# Antibody recognition of the v-Src SH2 domain

The surface covered by the binder ran from a charged helix, through an exposed loop, to a neighbouring hairpin, and included residues near both ends of the domain. The target was the SH2 domain of the tyrosine-protein kinase transforming protein Src from Rous sarcoma virus subgroup A, and the binder was an antibody Fv.

Target sequence: WYFGKITRRESERLLLNPENPRGTFLVRESETTKGAYCLSVSDFDNAKGLNVKHYKIRKLDSGGFYITSRTQFSSLQQLVAYYSKHADGLCHRLTNVC

Starting Fv: VH: EVQLQQSGPELVQPGASVKISCKTSGYNFLVNRIHWVKQSHGKSLEWIGGILPKNGKTSYKQSFKDKATLTVDKSSSTAYMELNSLTSEDSAVYYCATLNFVYWGQGTLVTVSA VL: DILLTQSPAILSVSPGERVSFSCRASQSVYTQLHWFQQRINGSPRLLIEYASYRLSGIPSRFSGSGSGTDFTLTINSVESEDIADYYCQQVGSVPPTFGSGTKLEIK

Predicted starting complex, target first:
């Protein structure tokens, strides 16, 4: 699921495939913040159709990762595992690797 | 620079098969679907199918399910389309495309002679 | 399958004129519509992705608009190099489908 240094537009082209179920995702480097990552997730709704949501993954100096500061993880792997079971503020739980 | 280089023109007899190659470079081959598109002389573009190189999973337009077979070779970053049981109706230019139709090959002319 | 109807089949205009290409879908494709240019003996060239987003390297005289079922490609000042066939494509449903095309001619 880690795609490294790809742009927001590149991630959208990958995720905006009608064969992708809701919650198809990838993790990439943030374009704007060094040391940060982005979680990009496919969604569907009746107004927009297939669409992509982007969530910044911040890193603490202490080594933790989080999207919201109330729910922190020791690794990206743990973050992905958590959000695969819990939507918890995301547009959908993570389902398929892109 | 993204490039899709297709194999050259084919002149074949009815009933034969042909295998067209699409050699790619300059992007992440494994995670980007390769699409194949047929263009009959002078007009229509028609999607044949697509393949995700990472896992080999294919999808086909219903009318091509028994006509076309899509494969990839991961080690050479090359996609293939085989057309079987050729008839004159299969005479067309065939394209490969990737990155959600952003990049296209140059096309491969297939001519099925009577 | 989603049918895309392009009209008119032929547009004949003078250099410098504004021209619009129409594409109508048989059901909503939201904004999942692409526009292509194909010159004689050339491969399709993607001009506009997702209804309105111009690709890098495409001249600013090209623009796209619309959502749902009705879409428009506009060239605000036609140049002789724009002589080509123009196709719309929906990518919102499998199978992706193309319109029959509109030929642009210069008077």

Residues are numbered sequentially along each chain. Binder residues are marked heavy or light, and unmarked residues belong to the target. Every structure, and every gain, loss or lack of change described here, was a computational estimate rather than a measurement. Each mutant was made from, and compared with, the best design so far, termed the reference.

## The charged helix and the adjoining hairpin

The first mutation, light E49R, replaced a framework glutamate that formed salt bridges with R9 and R13 on the helix. Binding was predicted to weaken greatly if it was introduced, and the starting design remained the reference. The mutant could not be placed reliably on the target, probably because a positive charge now faced arginines that the glutamate had attracted.

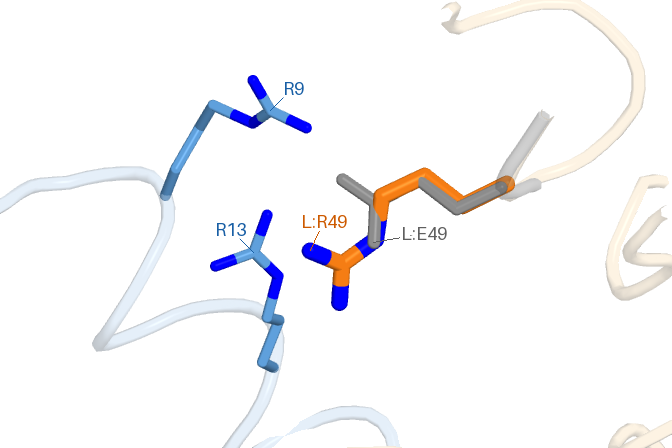
Light E49R is laid onto the earlier design's pose beside R9 and R13, with the old side chain gray, the new one orange and target residues blue. In every panel, a dashed line is a polar contact in that particular model; a bond that most other predictions lack is treated as absent in the text.

The next mutant combined light Q32H and light Y53R. The glutamine, in CDR-L1, hydrogen-bonded to the backbone of L50, while the tyrosine, in CDR-L2, had no lasting target contact. The computed effect was favorable, and this pair entered the reference. Light H32 kept the hydrogen bond and also packed against L50. Light R53 formed a salt bridge with E12 and lay against R9 despite their like charge, and heavy N100 now contacted R13. The added packing or the new charge pair, or both, may have been responsible.

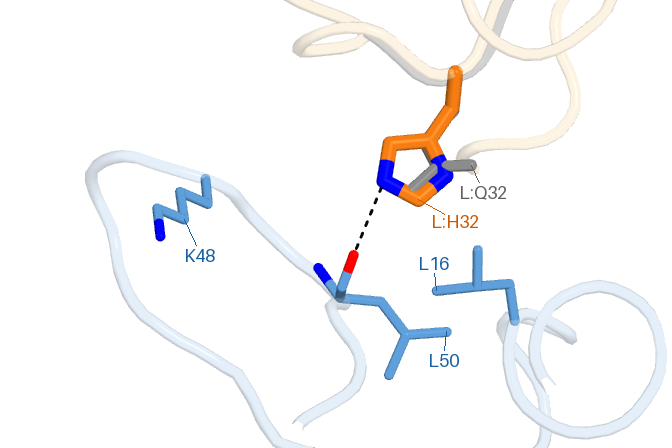
Light Q32H is shown with target residues L16, K48 and L50.

Heavy K54I, heavy N100Y and light Y30S were then made together. The lysine had hydrogen-bonded to the backbone of C98, the asparagine had rested on R13, and the tyrosine had covered A47, K48 and G49 in the hairpin. On this prediction, binding became much weaker, and the mutant was discarded. No dependable complex emerged. Isoleucine cannot donate a side-chain hydrogen bond and serine offers little surface, but the loss could not be assigned to any one site.

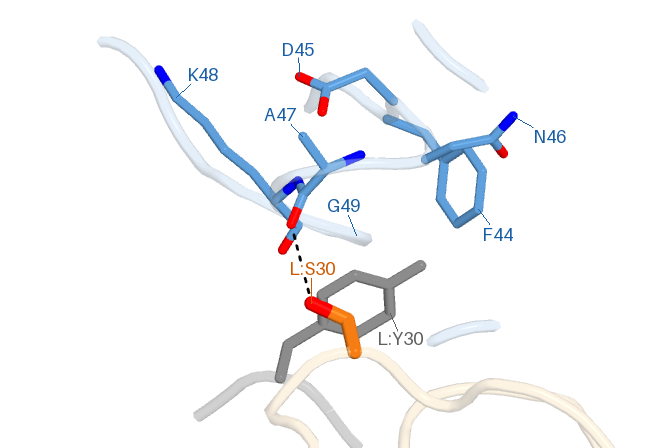
Light Y30S is shown beside the target segment from F44 to G49.

Light Y50N changed a CDR-L2 tyrosine that packed against L16. With this mutation alone, binding was expected to weaken, so the tyrosine stayed. The asparagine only grazed L16, suggesting that a small polar side chain could not cover the leucine as an aromatic ring did.

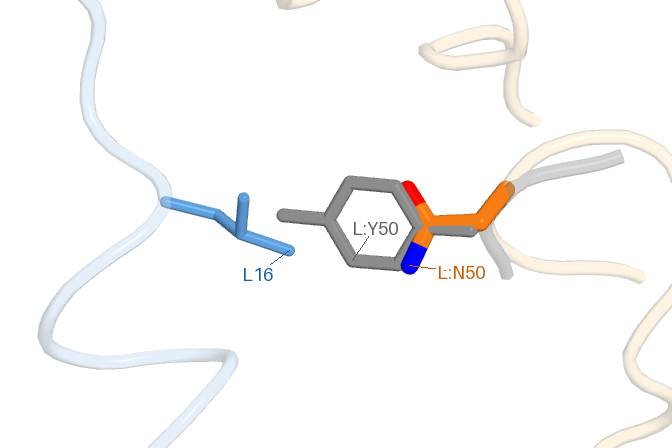
Light Y50N is shown beside target residue L16.

Heavy R33Q and light Y30G replaced, respectively, a CDR-H1 arginine lying against N17 and the tyrosine over the hairpin. Their modelled effect was strongly unfavorable, and neither was kept. The binding pose became uncertain. Glycine removed the entire side chain that had covered A47 to G49, a plausible cause, although the glutamine may have contributed.

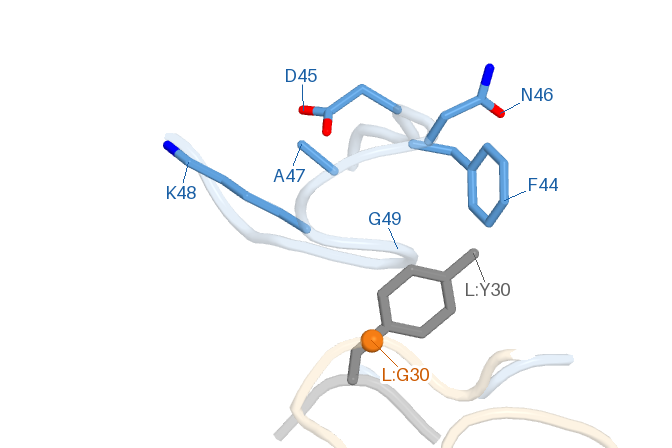
Light Y30G is shown with target residues F44 to G49.

Heavy V31T and light E49D were conservative changes to a valine packed on F3 and to the glutamate paired with R9 and R13. On this prediction, they made binding weaker, and the reference stood. The threonine still contacted F3, but the aspartate paired only with R9. Its shorter side chain probably could not reach R13, though a cost from placing a hydroxyl near F3 was not excluded.

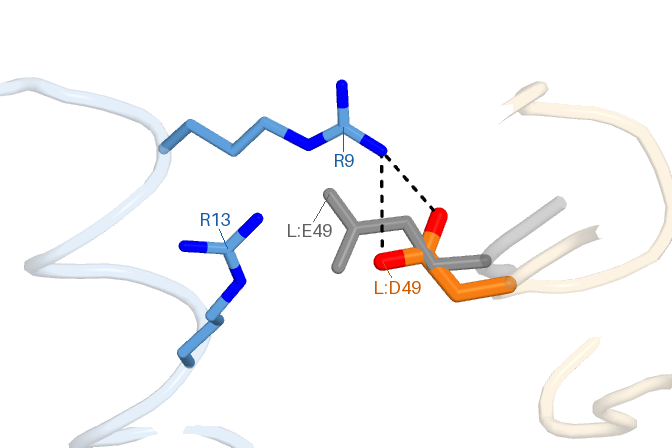
Light E49D is shown with target residues R9 and R13.

The following mutant carried heavy S59D, light E49F and light R53Q. In the reference, the serine just brushed E19, the glutamate bridged R9 and R13, and the arginine paired with E12 while lying against R9. Introducing this set was predicted to weaken binding severely, and it was not adopted. Its position on the target was unresolved. The likely explanation was electrostatic, since the charged partners of the helix were removed and an acid was placed near E19.

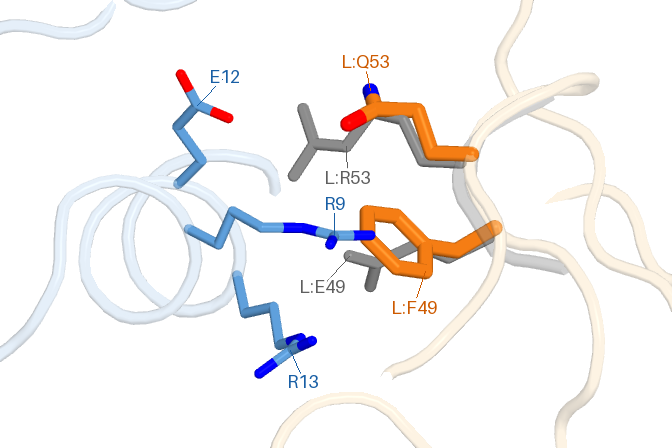
Light E49F and light R53Q are laid onto the earlier design's pose beside R9, E12 and R13.

## The loop following the helix and its surroundings

Light P96R altered a CDR-L3 proline that made no persistent contact with the target. Its computed effect was favorable, and the mutant became the reference. The arginine hydrogen-bonded to N17, packed against P18 and formed a salt bridge with E19, while heavy R33 and heavy S59 also settled against E19. As the only mutation, it accounted for the gain, probably because a long, positive side chain could reach the loop and complement its acid.

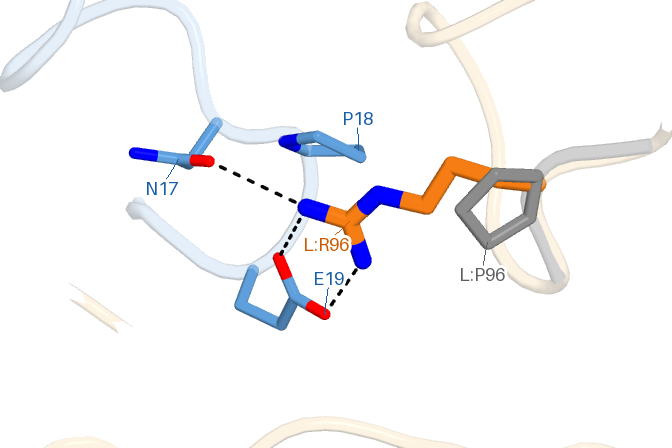
Light P96R is shown with target residues N17, P18 and E19.

Heavy N32Q lengthened a CDR-H1 residue in marginal contact with L14. On this prediction, binding was essentially no different, and the asparagine was retained. The glutamine was equally peripheral, so the extra methylene apparently found nothing to engage.

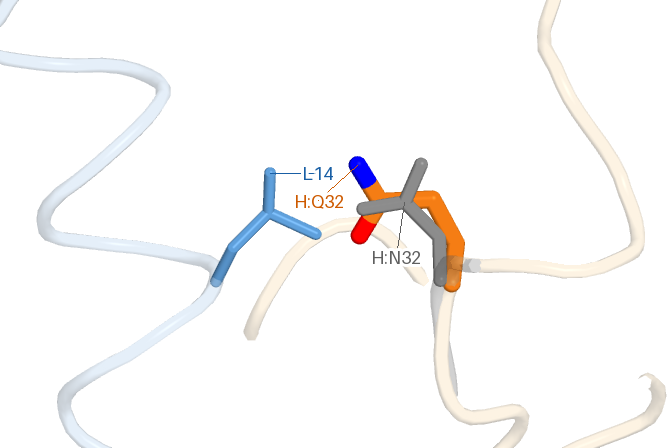
Heavy N32Q is shown beside target residue L14.

Heavy R33Y, heavy N100Q and light G92A were introduced together. By this stage the arginine packed against E19 and formed a salt bridge with it, the asparagine lay on R13, and the glycine skimmed P18. Binding was expected to stay about the same, and the reference was unchanged. The tyrosine packed on N17 instead of E19, and the alanine remained at the margin. Heavy Q100, in CDR-H3, kept the R13 packing and hydrogen-bonded to N17 and the backbones of R13 and L16, while heavy V31 gained contact with L14. These additional contacts brought no evident net benefit.

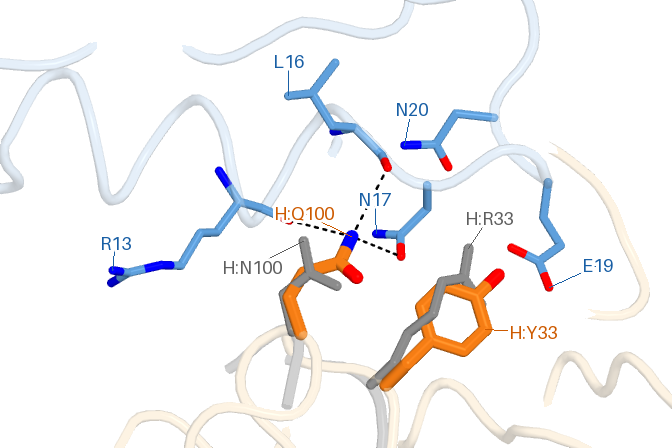
Heavy N100Q and heavy R33Y are shown with target residues R13, L16, N17, E19 and N20.

Light Y30L, light Y50N and light G92A changed the tyrosines covering the hairpin and L16, along with the glycine near P18. The modelled effect was highly unfavorable, and the set was dropped. The leucine reached only G49, the asparagine lost L16, and the alanine grazed P18 and L50. The Fv also shifted: CDR-H1 found new contacts with I6, R13 and L14, but heavy R33 no longer packed on E19, heavy K54 released C98, and heavy V102 left R13. The two aromatic rings may therefore have helped hold the overall orientation.

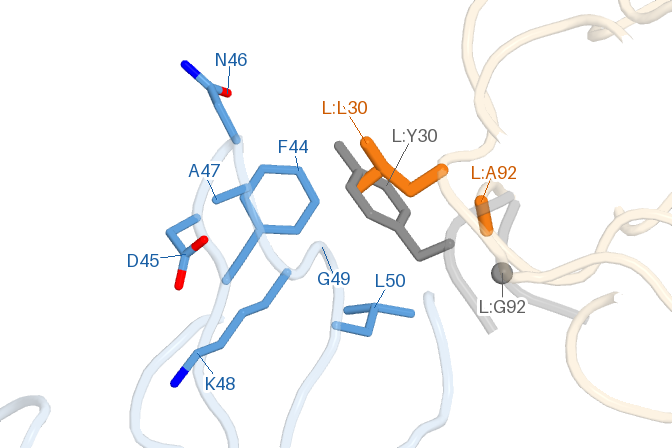
Light Y30L and light G92A are shown with target residues F44 to L50.

Heavy R33Y was next examined alone, again replacing the arginine paired with E19. On this prediction, it made little difference to binding and was not carried forward. The tyrosine packed against N17. The salt bridge thus seemed dispensable, perhaps because ring packing compensated or because light R96 already supplied a partner for E19.

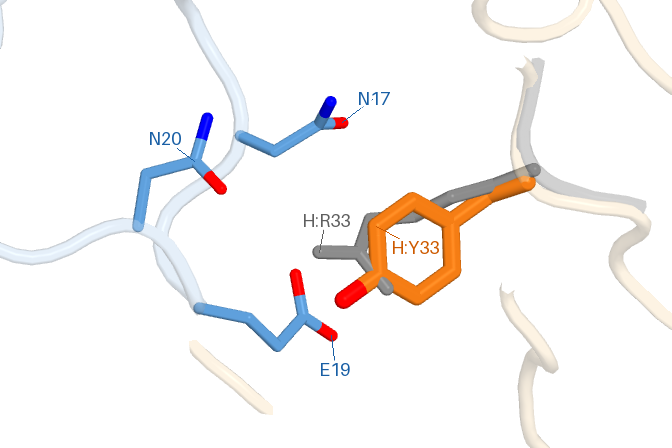
Heavy R33Y is shown with target residues N17, E19 and N20.

Light S93K replaced a CDR-L3 serine at the edge of P18. With the lysine introduced, predicted binding stayed about the same, so the serine remained. The lysine also scarcely met P18 and found no acidic partner, suggesting that extra positive charge was of little use at this position.

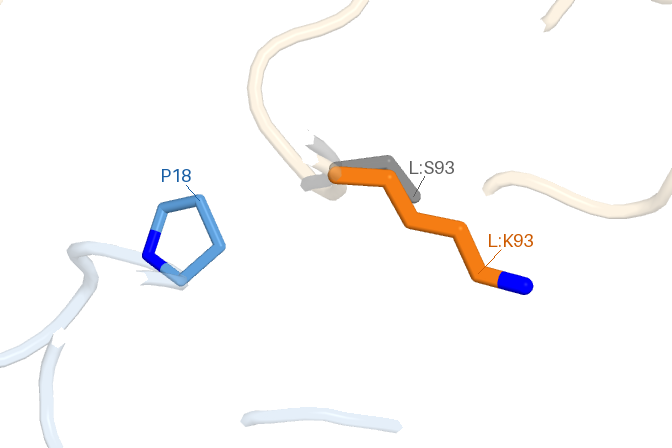
Light S93K is shown beside target residue P18.

## The end of the helix and the hairpin rim

Heavy N100Q was then combined with light Y50F and light R54S. The original residues contacted R13, L16 and R9, respectively, the last through a hydrogen bond from the binder's backbone. The computed effect was favorable, and all three mutations passed into the reference. Heavy Q100 kept its packing and reached the backbone of L16, light F50 still covered L16, and light S54 preserved the bond to R9. Heavy K54 gained a hydrogen bond to the backbone of V97. The glutamine's reach, a more hydrophobic ring and less positive charge near R9 could each have helped, but none was tested alone.

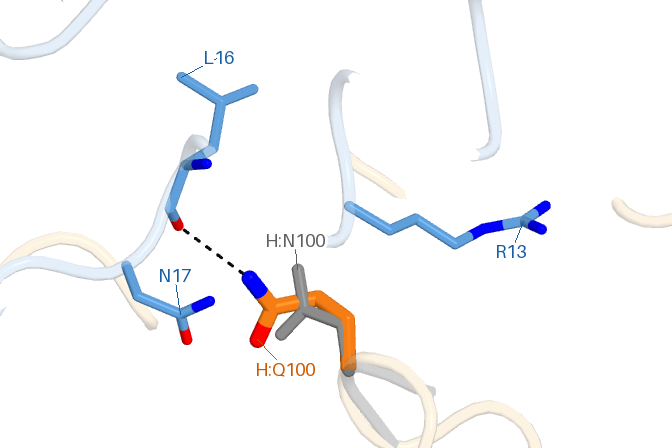
Heavy N100Q is shown with target residues R13, L16 and N17.

Light Y30W, light V91D and light S93Y altered the hairpin tyrosine, a valine grazing L16 and P18, and the serine beside P18. On this prediction, they made binding far weaker, and none was retained. The tryptophan packed on F44, K48 and G49 and hydrogen-bonded to the backbone of N46. The aspartate lay against P18, which the new tyrosine hardly reached. Heavy Q100 gained a bond to the backbone of R13, but heavy R33 lost its E19 salt bridge and heavy K54 its bond to V97. These contacts did not readily explain so large a loss; an acid in nonpolar surroundings was one possible cause.

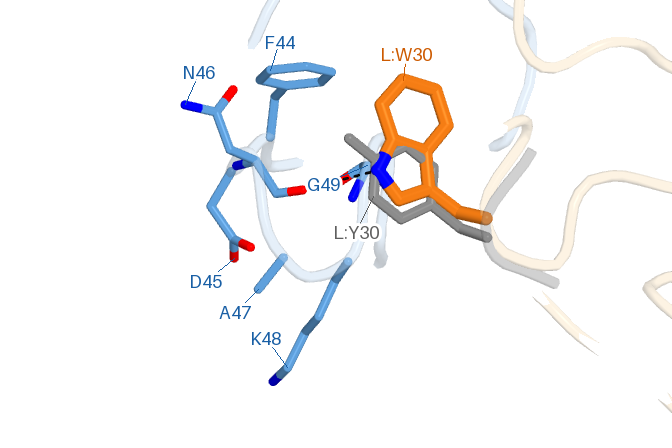
Light Y30W is shown with target residues F44 to G49.

Light Y30T, light S93F and light R96H replaced the hairpin tyrosine, the peripheral serine and the arginine spanning N17 to E19. Binding was predicted to weaken if they were introduced, and the reference was kept. The threonine contacted only K48, the phenylalanine stayed marginal, and the histidine retained only the P18 packing. Heavy R33 and heavy S59 also ceased to pack on E19. Loss of the arginine's network and reduced coverage of the hairpin probably both contributed.

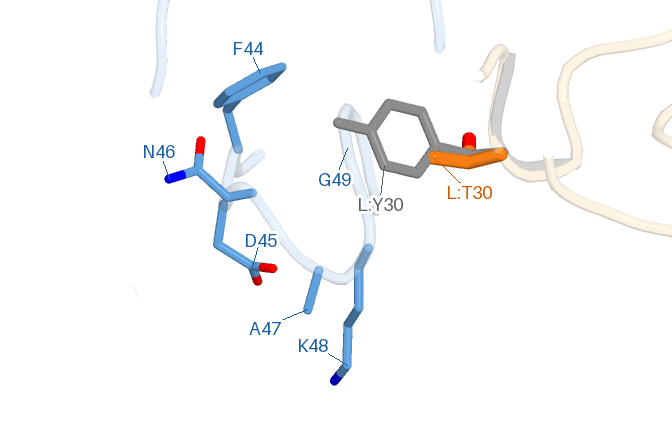
Light Y30T is shown with target residues F44 to G49.

## Requirements of the target surface

The best design carried heavy N100Q and light Q32H, Y50F, Y53R, R54S and P96R. It was predicted to bind far better than the starting Fv, and its interface was modelled with confidence.

Final Fv: VH: EVQLQQSGPELVQPGASVKISCKTSGYNFLVNRIHWVKQSHGKSLEWIGGILPKNGKTSYKQSFKDKATLTVDKSSSTAYMELNSLTSEDSAVYYCATLQFVYWGQGTLVTVSA VL: DILLTQSPAILSVSPGERVSFSCRASQSVYTHLHWFQQRINGSPRLLIEFASRSLSGIPSRFSGSGSGTDFTLTINSVESEDIADYYCQQVGSVPRTFGSGTKLEIK

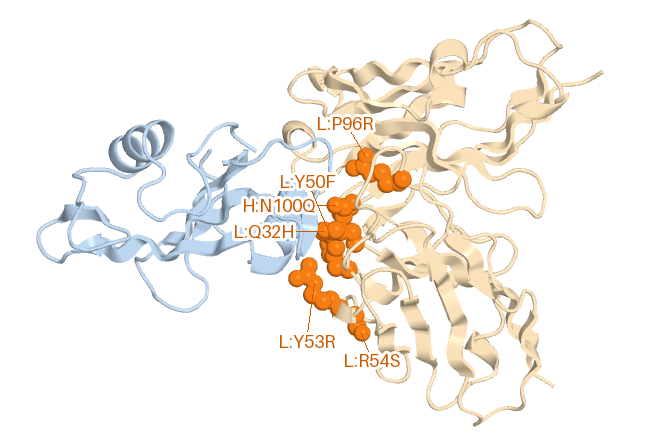
The whole final complex is shown with the target pale blue, the binder pale orange and side chains that differ from the start as orange spheres.

The predictions favored charges matched to individual target residues: glutamate at light 49 for R9 and R13, arginine at light 96 for the N17 to E19 loop, and, on less direct evidence, arginine at light 53 for E12. They also favored an aromatic ring at light 50 over L16 and tyrosine at light 30 over the hairpin. Every replacement of that tyrosine accompanied a predicted loss, although always alongside other mutations. Histidine at light 32, glutamine at heavy 100 and lysine at heavy 54 supplied hydrogen bonds to the target backbone, while valines at heavy 31, heavy 102 and light 94 packed against F3, R13 and the loop.

Heavy Q32, heavy Y33 and light K93 were each tolerated without predicted benefit. The predictions argued against reversing, removing or shortening the acid at light 49, placing a small polar residue over L16, and giving up coverage of the hairpin or the reach of light R96.